User: The target is the small subunit of bacterial 3-isopropylmalate dehydratase.

Target sequence: MEITGNIWKYGDHVDTDVIIPARYLNTFDPKVLAAHCMEDLDPEFASRVRPGDFLVGGWNFGCGSSREHAPLAIKACGIRVVIAAGFARIFYRNAINVGLPVLEIGKCAEEIKSCRSLRVNMATGTISDVHTARCWHARPLPGFIRDIAAAGGLIAYVKGGGLDEKNCGYSR

Starting minibinder: SLKHLNPEEWEALLQEYKRRADAAEDRQIQRVRLVIADMMEEFKDDEEAKKVTLRMIDSAEKWIAEELALAAAQ

A model of the two together, with the target as the first chain:
């Protein structure tokens, strides 16, 4: 499935405190989380992000304290995929669990930051610059992980029956 | 494929997945194993959810085996 959007670019070590400050951890309200997403790194982000945009980060994206609020805030802003050189282990897990797709692409993340808009195929891991048609290849998420994201997170996936063959259009 | 696990077997499998995730050198395999461990912990008391989890484990193990085979070809 191909998705297209503009990108928001950040460096290495975008930690969970700058993604969603600790002062907002007393709620899971998506409107509140979205309104303050990236507040301590980029105060313009929450007011300017459009549904369908991507985040592009560097190494150790989501480092720091473990908190589901961080990927929830990003998802609540309408971000379709976070692309990074690498993700902190616990952030990656939390992102999948709340239904926020993530792609790891290593050093190519720096080249991708030259783009304004990307076309992303989640099934193949193909990322291309909309304007130049330049391409990169990320390691795709496994089909069953993409099913979790399509269901809106781990709880929704399991409650919906999980492995209904009629709803699973993937090859294994 | 996995069928029925009593609670002790379920816990042993969960701890094995956590151990394998901690030991994994491949970052993507590590992450897949962590997702599975989260499912096993979350749904350990829900028999229908456990069935879904076991089928996902089977799919994940097939994918992991393919990834390890590809890595060994390097």
């Amino acid at each position: 499935m191909e998705i297209t959007g503009n990108i928001w670019k950040y460096g290495d070590h975008v930690d969970t405190d700058v993604i969603i400050p600790a002062r907002y951890l007393n709620t899971f309200d998506p409107k509140v989380l979205a309104a303050h997403c990236m507040e301590d790194l980029d105060p313009e982000f929450a007011s300017r992000v459009r549904p369908g945009d991507f985040l592009v980060g560097g190494w150790n994206f989501g480092c720091g304290s473990s908190r589901e609020h961080a990927p929830l805030a990003i998802k609540a802003c309408g971000i379709r995929v976070v692309i990074a050189a690498g993700f902190a282990r616990i952030f990656y897990r939390n992102a999948i669990n709340v239904g926020l797709p993530v792609l790891e692409i290593g050093k190519c993340a720096e080249e991708i930051k030259s783009c304004r808009s990307l076309r992303v195929n989640m099934a193949t891991g193909t990322i291309s610059d909309v304007h130049t048609a330049r391409c990169w290849h990320a390691r795709p998420l496994p089909g069953f992980i993409r099913d979790i994201a399509a269901a809106g997170g781990l709880i929704a996936y399991v409650k919906g029956g999980g492995l209904d063959e009629k709803n699973c259009g993937y090859s294994r | 494929s996995l069928k029925h696990l009593n609670p002790e077997e379920w816990e042993a499998l969960l701890q094995e997945y956590k151990r394998r995730a901690d030991a994994a050198e491949d970052r993507q395999i590590q992450r897949v194993r962590l997702v599975i461990a989260d499912m096993m912990e979350e749904f350990k008391d829900d028999e229908e959810a456990k069935k879904v989890t076991l089928r996902m484990i089977d799919s994940a193990e097939k994918w992991i085996a393919e990834e390890l085979a590809l890595a060994a070809a390097q």

Expert: All structures and binding effects here are computed rather than measured.

User: Binder S59 only grazes target F144. What does S59->K do?

Expert: It is predicted to improve binding greatly, and this mutant becomes the running best. K59 rests against target F144, probably because its long hydrocarbon stem covers a ring that serine hardly reaches.

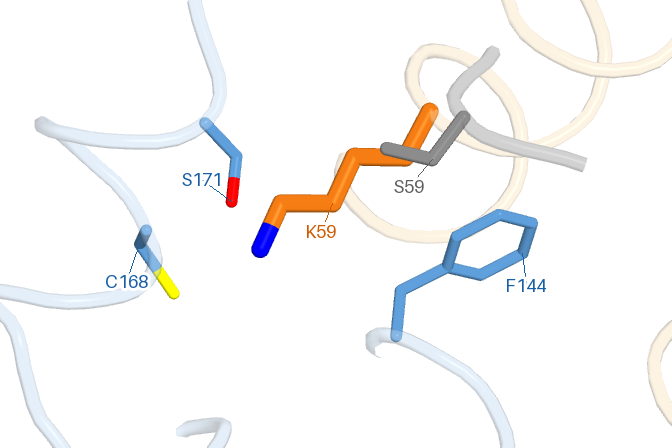
S59->K near target F144, with the old side chain gray, the new one orange and target residues blue. Throughout, dashed lines are the polar contacts of just the one model drawn; a bond that most other predictions lack is treated as absent in the text.

User: Binder D26, in a loop, forms a salt bridge with target R139. What about D26->T?

Expert: This substitution is predicted to impair binding, so D26 stays. Threonine makes no lasting target contact, suggesting that the charge pair matters.

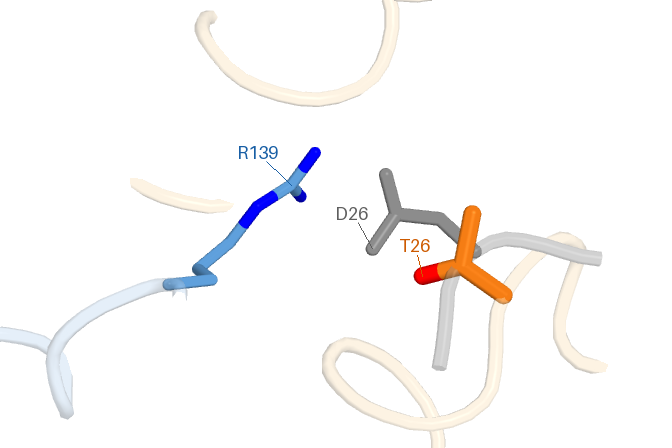
D26->T beside target R139.

User: In the binder's second helix, R31 touches target Y92 and pairs with E104. How does R31->L fare?

Expert: A large improvement in binding is predicted, and L31 joins K59 in the running best. Leucine gives up the salt bridge but nestles among target Y92, R93, I96 and L141. This mostly nonpolar patch apparently suits a hydrophobic side chain better than a charged one.

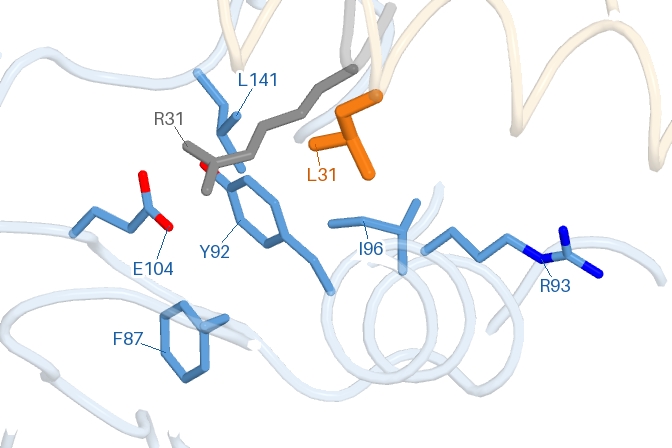
R31->L among target Y92, R93, I96, E104 and L141.

User: Further along that helix, M39 leans on target L154. What happens with M39->W?

Expert: The prediction is severely impaired binding, so M39 remains. Tryptophan keeps target L154, reaches F144 and I148, and hydrogen-bonds to N97, but binder Q28 and Q30 lose contacts. Its bulk may shift the helix.

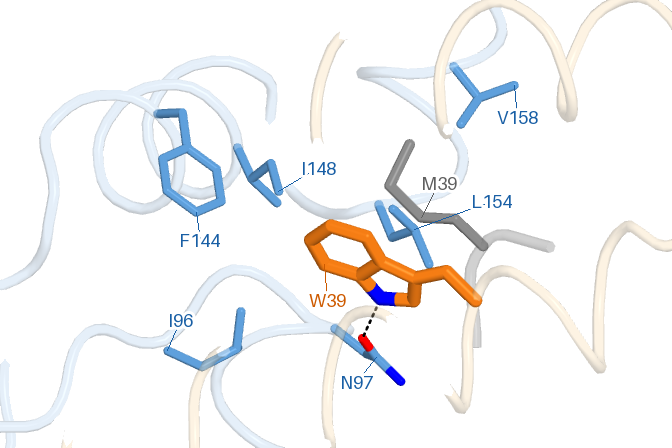
M39->W near target N97, F144, I148 and L154.

User: Back at binder D26, the partner of target R139, what about D26->L?

Expert: It is predicted to impair binding sharply and is dropped. Leucine finds no steady partner, and binder D22 loses its bridge to target R89. Binder E25 pairs with R139 instead, apparently without making up the loss.

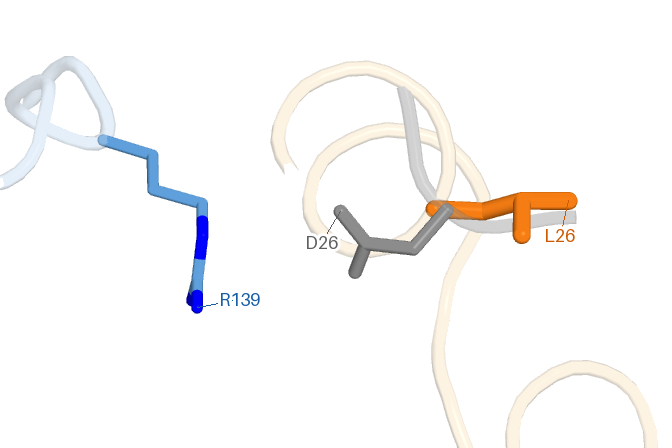
D26->L beside target R139.

User: Binder D38, in the second helix, pairs with target R93 and hydrogen-bonds to N97. Does D38->E matter?

Expert: Predicted binding is essentially unchanged, and D38 stays. Glutamate loses the hydrogen bond and approaches the like-charged target E68, but retains the R93 salt bridge, which may be the more important contact.

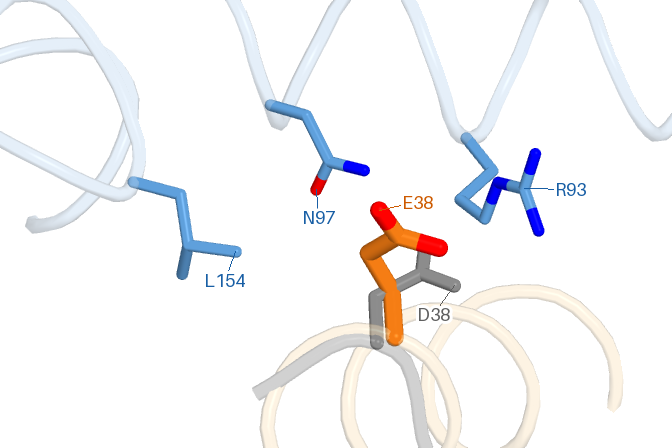
D38->E near target R93 and N97.

User: In the binder's third helix, R55 hydrogen-bonds to the backbone of target G161. And R55->Q?

Expert: This mutant is predicted to bind about as well as the running best, which keeps R55. Glutamine merely brushes G161, so that hydrogen bond seems dispensable.

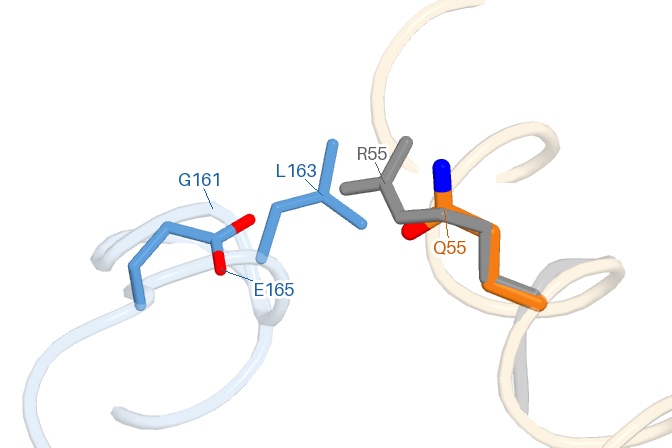
R55->Q near target G161.

User: What if D26->K replaces the binder aspartate that pairs with target R139?

Expert: Binding is expected to be greatly impaired, and D26 is retained. Lysine holds no stable target contact, and binder Q28 loses a hydrogen bond to R139. All three replacements forfeit the salt bridge, the likely common cost; lysine may add repulsion.

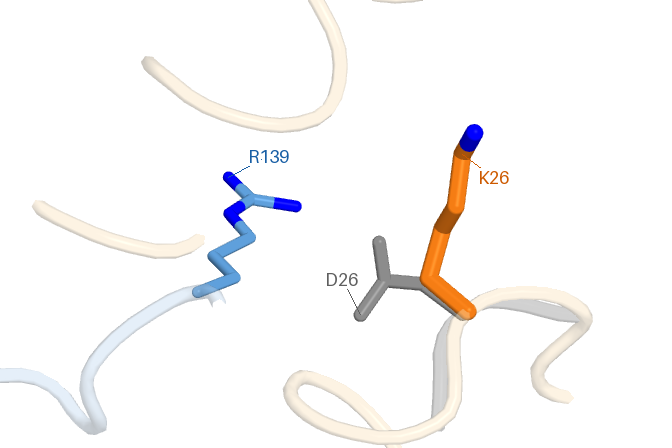
D26->K beside target R139.

User: Binder L31 sits among target Y92, R93, I96 and L141. How does L31->F compare?

Expert: It is predicted to impair binding, so leucine stays. Phenylalanine keeps those neighbors and adds target I145, but binder V35 loses contact with I96. The larger ring may crowd the patch.

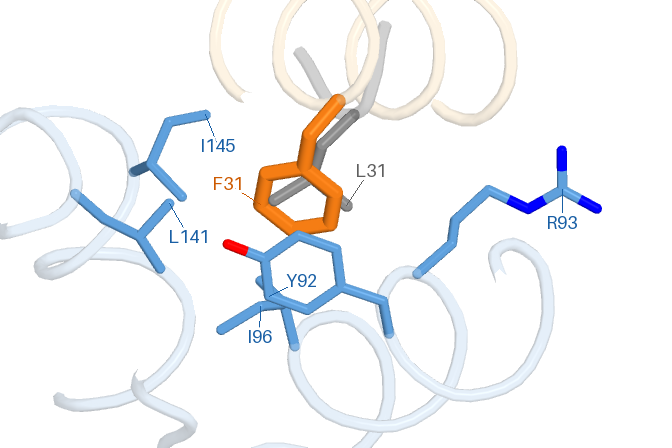
L31->F among target Y92, R93, I96, L141 and I145.

User: Binder R27, early in the second helix, pairs with target E104 and hydrogen-bonds to the F87 backbone. What comes of R27->F?

Expert: Impaired binding is predicted, leaving R27 in place. The ring lies against target R89, Y92 and E104, but that probably cannot repay the two lost polar bonds. Binder D22 also parts from target R89, and binder V35 from target I96.

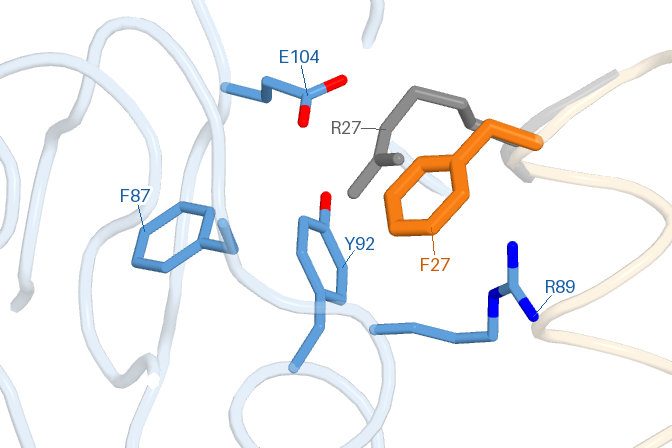
R27->F near target F87, R89, Y92 and E104.

User: Returning to binder M39, against target L154, what does M39->K do?

Expert: It is predicted to impair binding heavily and is not kept. The binder cannot be placed reliably, so there are no new contacts to interpret. Burying a charge in nonpolar surroundings is a plausible cause.

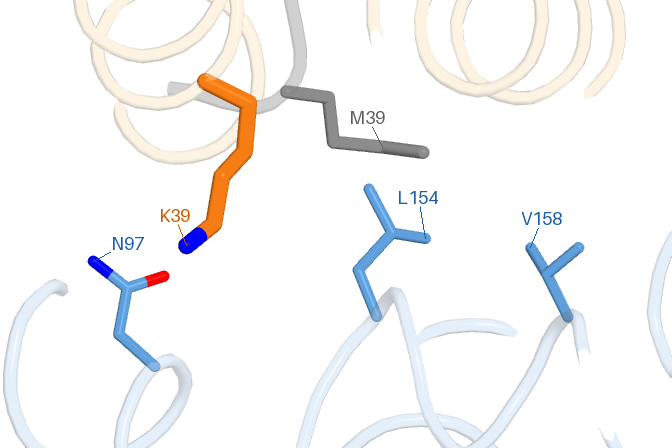
M39->K with target N97, L154 and V158.

User: Binder Q28, in the second helix, touches target L141 and hydrogen-bonds to R139 and to the backbone at R139 and P140. What about Q28->E?

Expert: The substitution is predicted to impair binding, so Q28 remains. Glutamate gains a salt bridge with target R139 but loses the backbone hydrogen bonds and sits near the negative E104. Those costs likely outweigh the new pair.

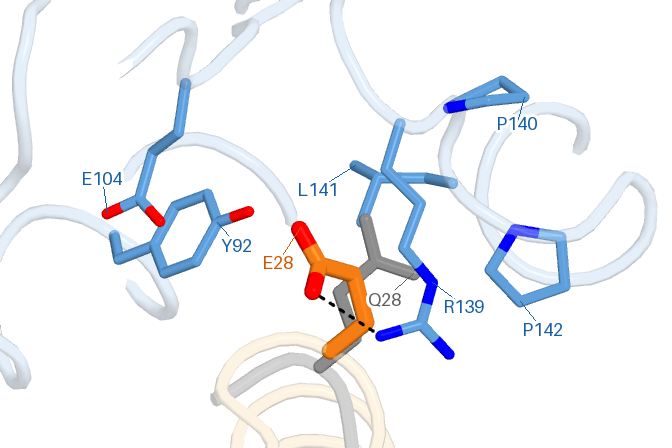
Q28->E near target E104, R139, P140 and L141.

User: In the binder's third helix, M56 contacts target F144, I148 and Y157. How does M56->I do?

Expert: Modelled binding hardly moves, and the running best stands. Isoleucine keeps F144 and Y157 but misses I148, and binder K59 and W63 lose contact with F144. Gains elsewhere, including a salt bridge from binder D46 to target K159, may compensate.

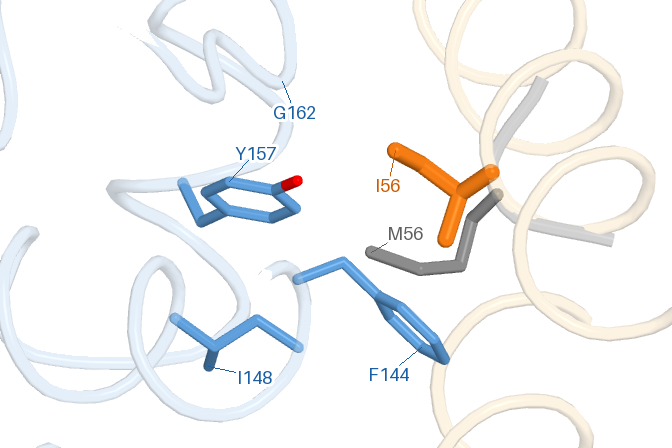
M56->I near target F144, I148 and Y157.

User: And M56->F, replacing the same methionine against those three target residues?

Expert: That is predicted to improve binding, and F56 enters the running best. Phenylalanine retains all three partners. Binder M39 gains target Y157 and V158, and binder D46 pairs with K159, although binder L31 loses L141. A rigid ring may fit this aromatic neighborhood more snugly.

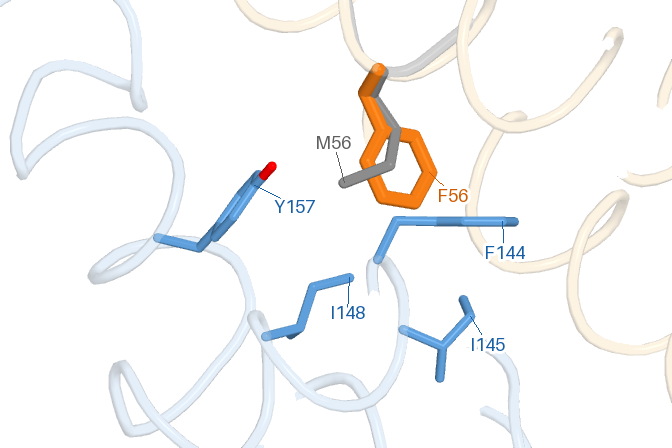
M56->F among target F144, I145, I148 and Y157.

User: Binder L34, in the second helix, lies against target R89 and R93. What does L34->D change?

Expert: Predicted binding stays about level, so L34 is kept. Aspartate forms salt bridges with both arginines, perhaps just offsetting the loss of nonpolar contact and the cost of shedding water.

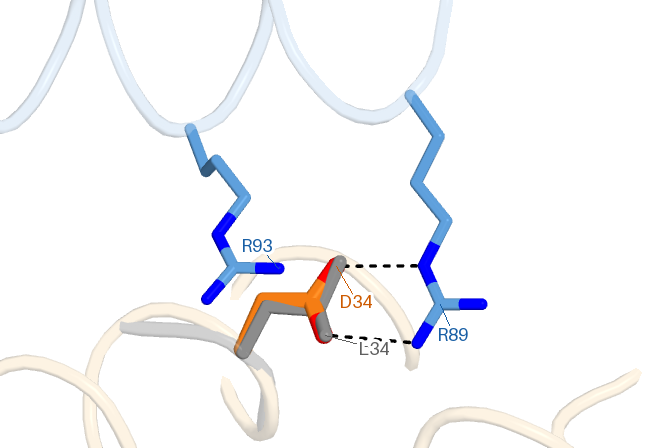
L34->D beside target R89 and R93.

User: Which design is best overall?

Expert: The mutant carrying S59->K, R31->L and M56->F, which is predicted to bind far better than the start.

Its sequence: SLKHLNPEEWEALLQEYKRRADAAEDRQIQLVRLVIADMMEEFKDDEEAKKVTLRFIDKAEKWIAEELALAAAQ

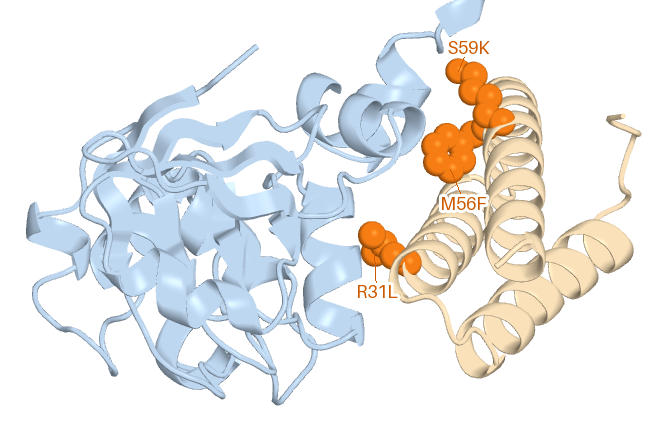
The final complex, with the target pale blue, the binder pale orange and the substituted side chains as orange spheres.

User: What does this target want from a binder?

Expert: The predictions favor a well-fitted nonpolar core: leucine at binder position 31 against target Y92 and I96, methionine at 39 against L154, and phenylalanine at 56 against F144, I148 and Y157. A long side chain such as lysine at 59 helps cover F144.

Around that core, they favor specific polar partners: binder D26 for target R139, binder R27 for target E104 and the F87 backbone, and a neutral Q28 for the target backbone at R139 and P140. Binder positions 34, 38 and 55 each tolerate the one alternative tried.

They disfavor a positive charge at 31 or 39, oversized rings at those two positions, and losing the acid at 26. Extra contacts or a new salt bridge do not ensure better predicted binding when existing interactions are lost in exchange.